# Changing a nanobody against a DUF4327 family protein

The target is a DUF4327 family protein from Oscillatoriales, or possibly one domain of it: MTQQVIHPMVKMQRQVRSLVESNLIKPSDSLWKIALLYGDEWPHWKKELLEFGFTTQDPISDLLAVEAWEEE

The starting binder is a 119-residue nanobody, numbered sequentially rather than by an antibody scheme: QVQLVESGGGLVQAGGSLRLSCGASGTSYSVNPNGWYRQASGKQRELVASISESGRKAYADSVKGRFTISRDNAKNTVYLQMNSLKPEDTAVYYCKANDTTYDDGISYWGQGTQVTVSS

The predicted pose of the binder on its target:
Amino acid sequence: MTQQVIHPMVKMQRQVRSLVESNLIKPSDSLWKIALLYGDEWPHWKKELLEFGFTTQDPISDLLAVEAWEEE
Amino acid sequence: QVQLVESGGGLVQAGGSLRLSCGASGTSYSVNPNGWYRQASGKQRELVASISESGRKAYADSVKGRFTISRDNAKNTVYLQMNSLKPEDTAVYYCKANDTTYDDGISYWGQGTQVTVSS
Repeated sequence: MTQQVIHPMVKMQRQVRSLVESNLIKPSDSLWKIALLYGDEWPHWKKELLEFGFTTQDPISDLLAVEAWEEE
Repeated sequence: QVQLVESGGGLVQAGGSLRLSCGASGTSYSVNPNGWYRQASGKQRELVASISESGRKAYADSVKGRFTISRDNAKNTVYLQMNSLKPEDTAVYYCKANDTTYDDGISYWGQGTQVTVSS
């Protein structure tokens, strides 16, 4: 089976969307809440979010709204 | 102390185009405009597009393929080219900037510019 290369931010979105659908977090919660997904890797993923113009205080719904991630 | 100034809004026919601009005024070069959000009447503010200093971009589904965000680092200015406008794009458009002094980022918001798309 051929594996498609998935953008890392799309993987984050899928994991976060799963938590929202399970009612573990809400779309209105701050992005800080997703730190629990990443443990020791949170500083890296926080930096990626900041690079795309998010802050950790922004709502999770802003992350989930993105459909296109461009690297250039 | 720091002010974000949006411009380029207005009334336009469906199918038309507008270009929004946002610059930071004031003396803090750590405040970098990096995104556009919009709020239609009775709705919550939503992301439209964002851009990093390195040119990495994110677009919401509703504007993908129609809007293009860009940045002039020398002017510390961010732009939103809006093409193929639809009545659903009617909203107040807000510029957002992050203060890079803080690791977690602190957001600053402009006062907004009205975009109205008539059918």

The target's site runs from a helix bearing K46, E48, L50, E51 and F52, through a loop beginning at G53, to an acidic stretch spanning E67 to E72. The binder meets it mainly through CDR2, CDR3 and some framework residues. All structures and outcomes here come from computed predictions, not measurements.

Each round alters the parent sequence, meaning the best design so far.

## Round 1

Does S107A impair binding? No, it improves predicted binding and is carried forward. In CDR3, serine grazes target T55 and D58, while alanine grazes only T55. Binder D104 now rests against target T56, so the benefit may be indirect.

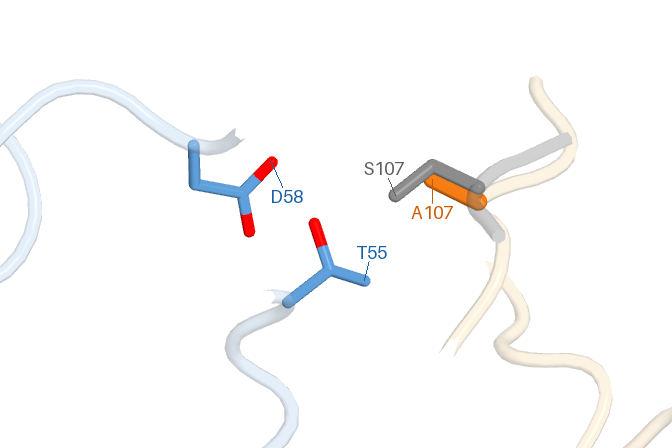
S107A beside target T55 and D58, with the old side chain gray, the new one orange and target residues blue. Only one of the repeated predictions is pictured each time, with dashes for its possible hydrogen bonds; the text counts only contacts that most of the models share.

## Round 2

Does V31S enhance affinity over the parent sequence? No, predicted affinity is comparable, and the parent stands. Neither valine nor serine at this CDR1 position keeps a contact with the target, although binder N98 gains one with target T55.

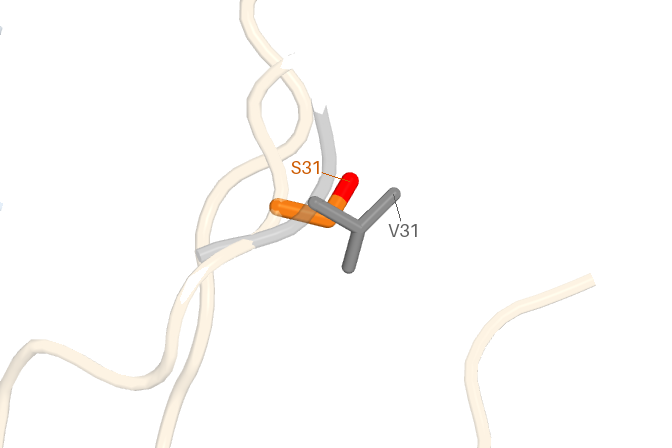
V31S, with no target residue near enough to draw.

## Round 3

Is there any binding penalty from V31S with N98T? None; predicted binding improves, and both changes are kept. Binder position 31 still makes no lasting contact. In CDR3, N98 hydrogen-bonds to the backbone of target G53, whereas threonine only brushes target L50, G53 and T55. Binder D104 gains a hydrogen bond to target T56. Since V31S alone is neutral, N98T is the likelier contributor, perhaps by letting the loop settle better.

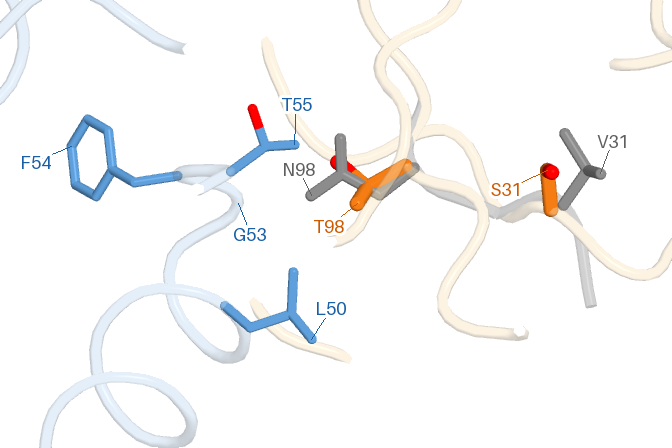
N98T and V31S, with target L50, G53, F54 and T55.

## Round 4

What is the net effect of S52A with G105F? A large loss in predicted binding, so both are dropped. Slight contacts become packing: alanine in CDR2 against target E51, and phenylalanine in CDR3 against target L50. Binder D103 gains a backbone hydrogen bond with target K46, but binder D104 loses its hydrogen bonds and packing with target T56. Replacing flexible glycine may reshape CDR3, though neither change is tested alone.

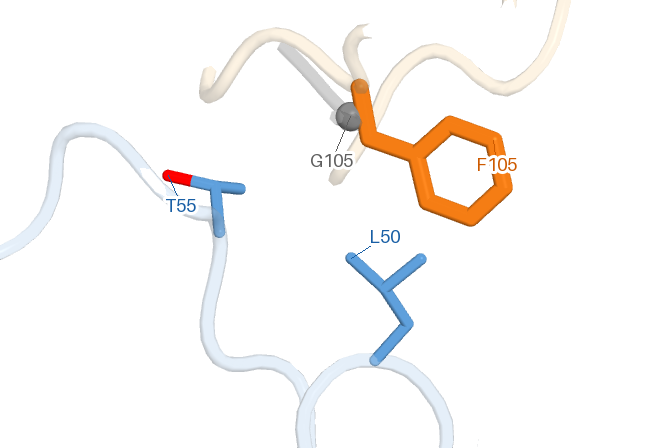
G105F beside target L50 and T55.

## Round 5

Would you agree that S50K with D103N makes a better binder? The prediction disagrees: binding is worse, and the parent stays. Lysine in CDR2 keeps serine's hydrogen bond to the target's F52 backbone and adds packing along F52 to F54. In CDR3, position 103 skims target K46 and L50 either way. Amid other shifts, binder R56 loses its salt bridge to target E71, which may outweigh the added packing.

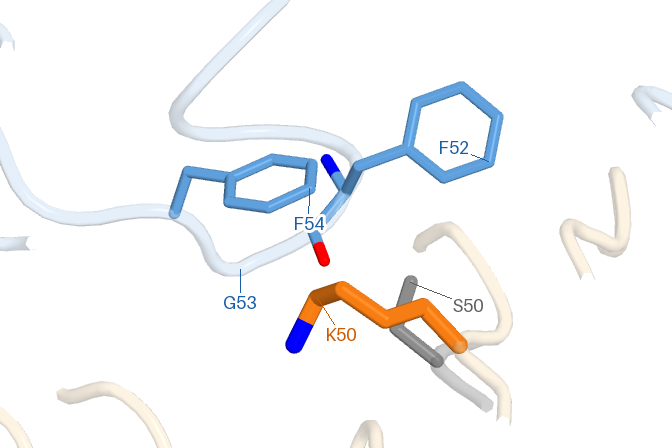
S50K beside target F52, G53 and F54.

## Round 6

Does N32Y impair binding? No, predicted binding is left intact, but without a gain the change is not kept. Neither residue at this CDR1 position holds a contact with the target, so the aromatic ring appears to add nothing.

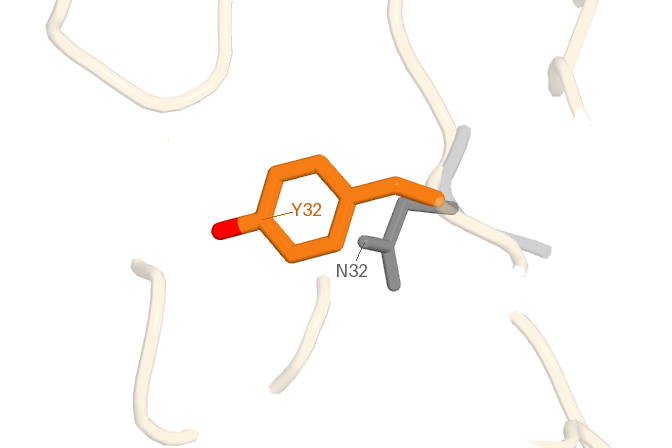
N32Y, with no target residue near enough to draw.

## Round 7

Does T98N with T100I enhance affinity? No, predicted affinity is diminished, and this CDR3 pair is discarded. Asparagine replaces threonine's light contacts with packing on target G53 and a hydrogen bond to the F54 backbone. Isoleucine brings the previously unengaged position 100 against target L50. However, binder framework residue L47 loses its packing with target F54, a hydrophobic contact that may matter more.

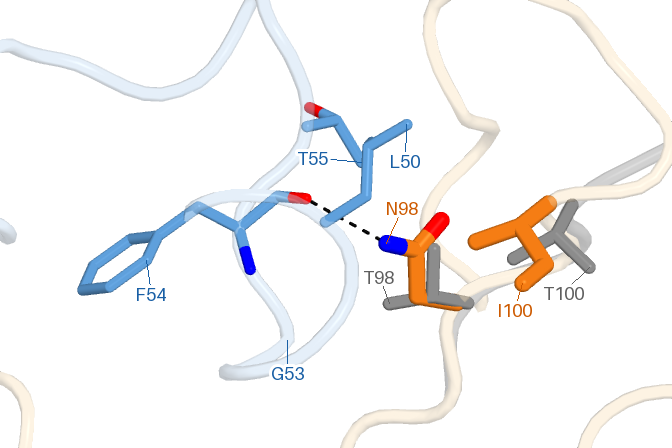
T98N and T100I beside target L50, G53, F54 and T55.

## Round 8

Any binding penalty from K57D? Yes, a large predicted penalty, so lysine stays. This CDR2 position retains its backbone hydrogen bond with target E70, but aspartate puts a negative charge beside that glutamate, making repulsion a likely cause. Binder K64 also loses its packing with target E67, and binder D104 a hydrogen bond to target T56.

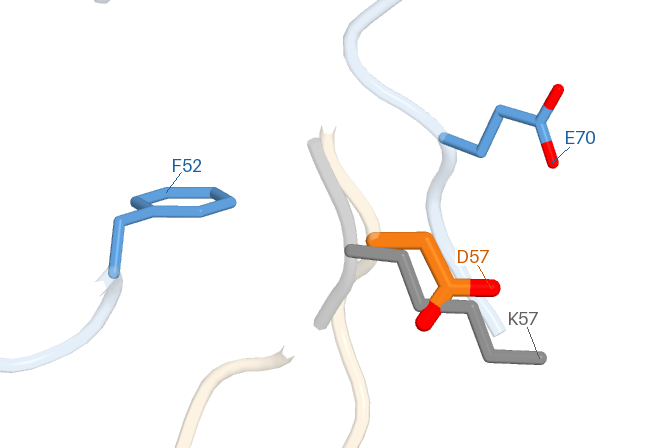
K57D beside target F52 and E70.

## Round 9

What is the net effect of K96R? Essentially none on predicted binding, and the parent is unchanged. Both CDR3 residues hydrogen-bond to the backbone of target G53 and form a salt bridge with target D58, suggesting that either positive side chain serves. Elsewhere, the framework gains contacts while binder D104 loses its salt bridge to target K46.

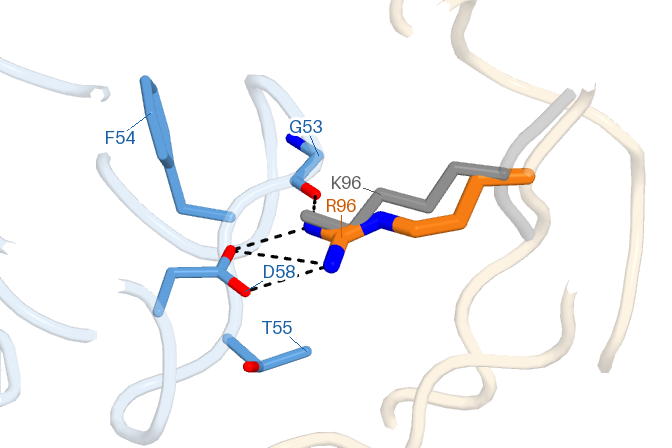
K96R beside target G53, F54, T55 and D58.

## Round 10

Is it fair to claim that R56Y makes a better binder? No, it is predicted to bind far worse and is rejected. Arginine in CDR2 forms salt bridges with target E48 and E71 while lying against F52 and E71. Tyrosine preserves that packing and reaches target H7, but it is uncharged. The lost salt bridges probably explain the drop.

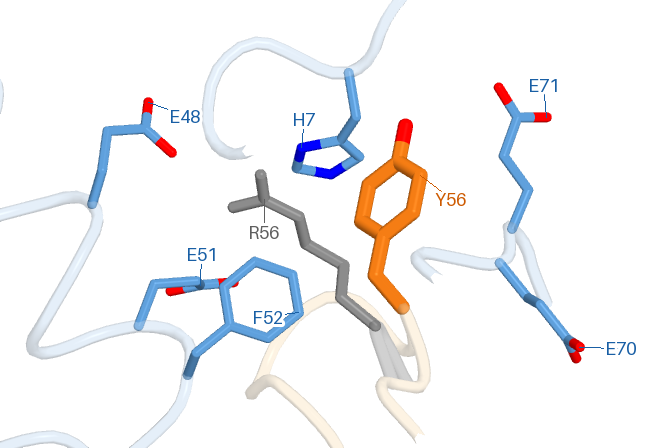
R56Y among target H7, E48, E51, F52, E70 and E71.

## Round 11

Does D104S impair binding? No, predicted binding is about the same, and the parent stands. In CDR3, serine gives up aspartate's salt bridge to target K46, along with a hydrogen bond and packing at target T56. The backbone-to-backbone hydrogen bond with T56 survives, suggesting that it matters more than the side-chain contacts.

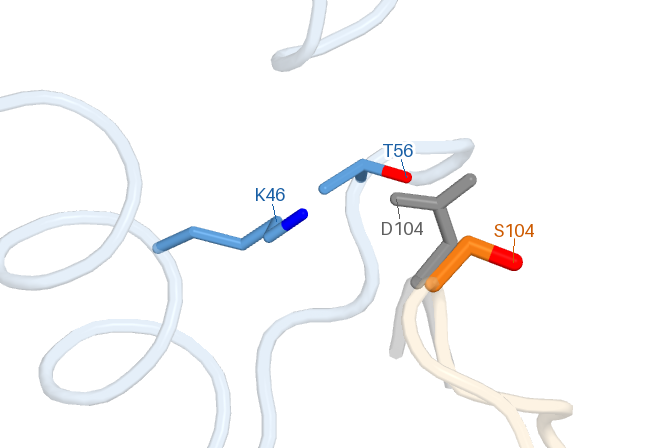
D104S beside target K46 and T56.

## Round 12

Does D103N with D104V enhance affinity? No, modelled affinity falls, and neither is kept. Binder position 103 moves from glancing contacts to a backbone hydrogen bond with target K46. Valine merely brushes target K46 and L50, losing the salt bridge and every link to target T56. That includes the backbone bond serine preserves, a plausible cause, although D103N may contribute.

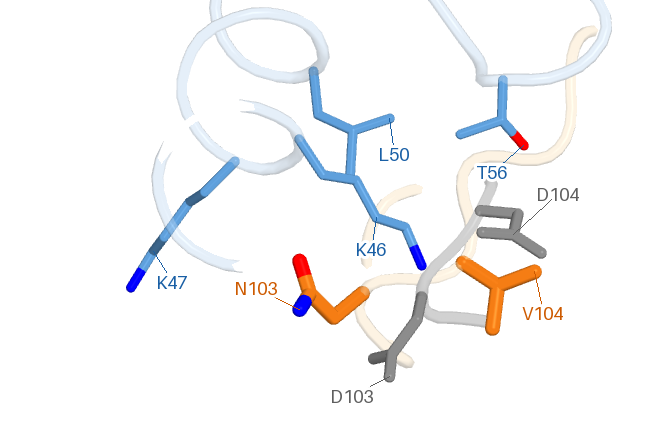
D103N and D104V beside target K46, K47, L50 and T56.

## Round 13

Is there a binding penalty from S52H with G55Y? Yes, the predicted penalty is large, and both CDR2 changes are dropped. Histidine lies against target E51 and tyrosine against target E72, where the smaller originals hardly touch. These contacts do not explain the loss.

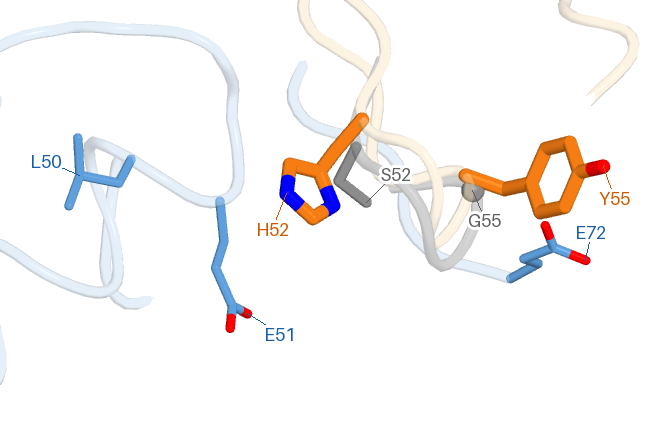
S52H and G55Y beside target L50, E51 and E72.

## Round 14

What does R56H do to binding overall? It brings a large predicted loss, so arginine stays. Histidine contacts target F52 and E70 but forms neither of arginine's salt bridges to target E48 and E71. It is shorter and mostly neutral, and as with tyrosine, ring packing seems a poor substitute for positive charge.

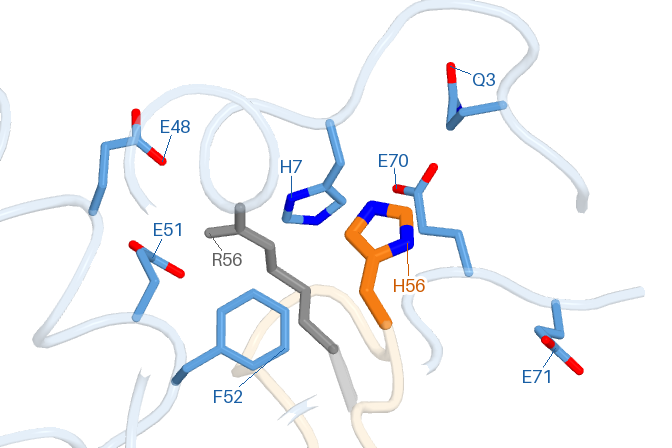
R56H among target residues including E48, E51, F52, E70 and E71.

## Round 15

Would you agree that Y59W improves on the parent sequence? The prediction puts them about equal, so tyrosine remains. This CDR2 position keeps its backbone hydrogen bonds with target E67 and A68, while its packing shifts from target E70 to A68. The backbone pairing appears to accommodate either ring.

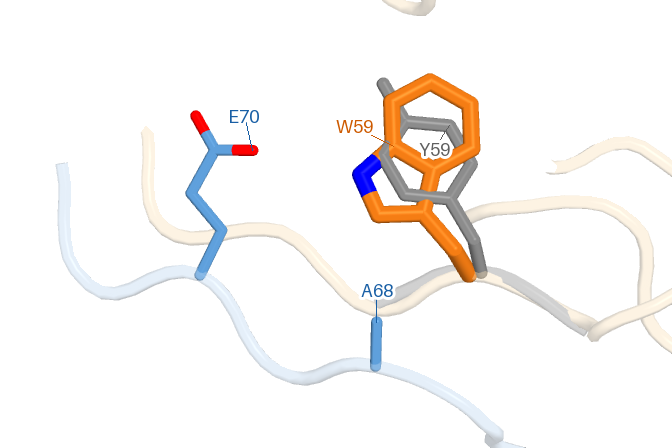
Y59W beside target A68 and E70.

## Round 16

Does N34R impair binding? No, it improves predicted binding and joins the parent sequence. In CDR1, asparagine grazes target G53, while arginine has no persistent target contact. Binder P33, however, now packs against target E51 and G53, and binder T98 against G53. Arginine may help by positioning its neighbors or by complementing the site's overall negative charge.

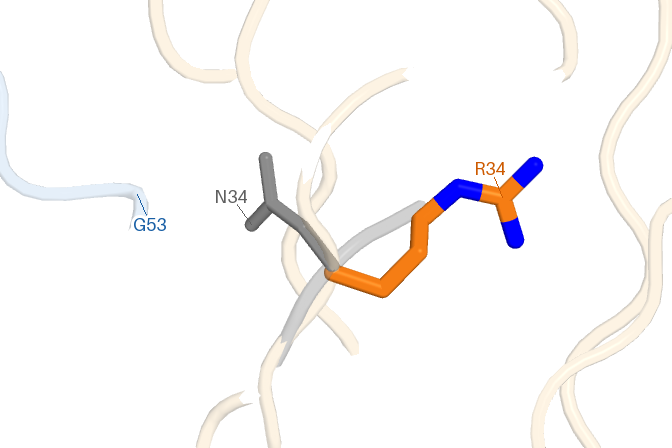
N34R near target G53.

## Round 17

Does T98W enhance affinity? No, predicted affinity is greatly diminished, and threonine stays. In the current parent, T98 touches target G53 and hydrogen-bonds to its backbone. Tryptophan bonds instead to the target's L50 backbone and spreads over L50, F52 and G53. Binder P33 loses its packing with target G53, and binder D104 its backbone bond and packing with target T56. The bulky ring probably displaces the surrounding loops.

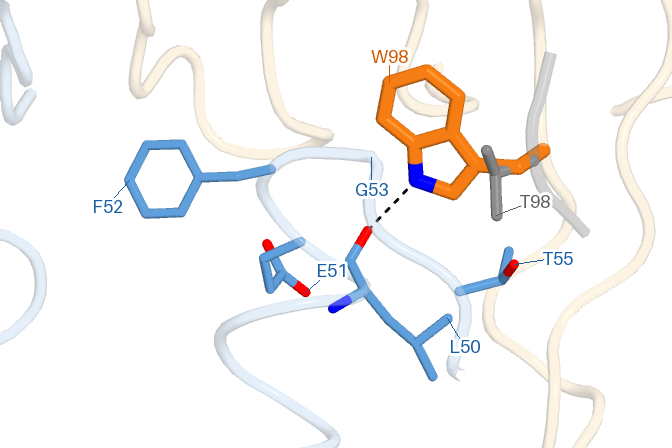
T98W beside target L50, E51, F52, G53 and T55.

## What the predictions favor

The best design carries V31S, N34R, N98T and S107A. It is predicted to bind far better than the start, with a confidently modelled interface.

Its sequence is: QVQLVESGGGLVQAGGSLRLSCGASGTSYSSNPRGWYRQASGKQRELVASISESGRKAYADSVKGRFTISRDNAKNTVYLQMNSLKPEDTAVYYCKATDTTYDDGIAYWGQGTQVTVSS

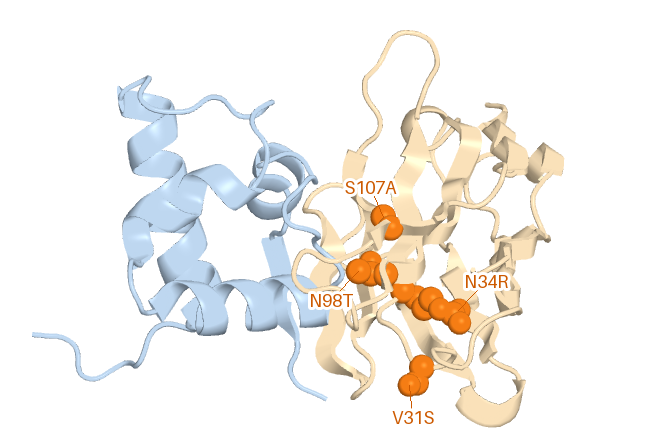
The final complex, with the target pale blue, the binder pale orange and side chains that differ from the start as orange spheres.

The predictions favor positive charge facing this target's acidic residues. Binder position 56 does best with arginine, which in the final model bridges target E48, E51 and E71. Binder position 57 prefers lysine to aspartate beside target E70, and position 96 accepts lysine or arginine opposite target D58.

Backbone hydrogen bonds also carry the modelled interface, joining binder K57 and Y59 to the target's E67 to E70 strand, and binder D104 to target T56. Tyrosine or tryptophan serves at 59, and aspartate or serine at 104. Binder L47 and A58 supply hydrophobic packing, while compact threonine is favored at 98, beside target G53. Arginine at 34 and alanine at 107 appear to help indirectly.

The predictions argue against neutral rings at binder position 56, negative charge at 57, bulk at 98 and changes that pull CDR3 off target T56. Aromatic replacements for binder G55 and G105 also warrant caution, though each is tested only in a pair. On this target, added packing often comes with worse predicted binding when existing salt bridges or backbone bonds are lost.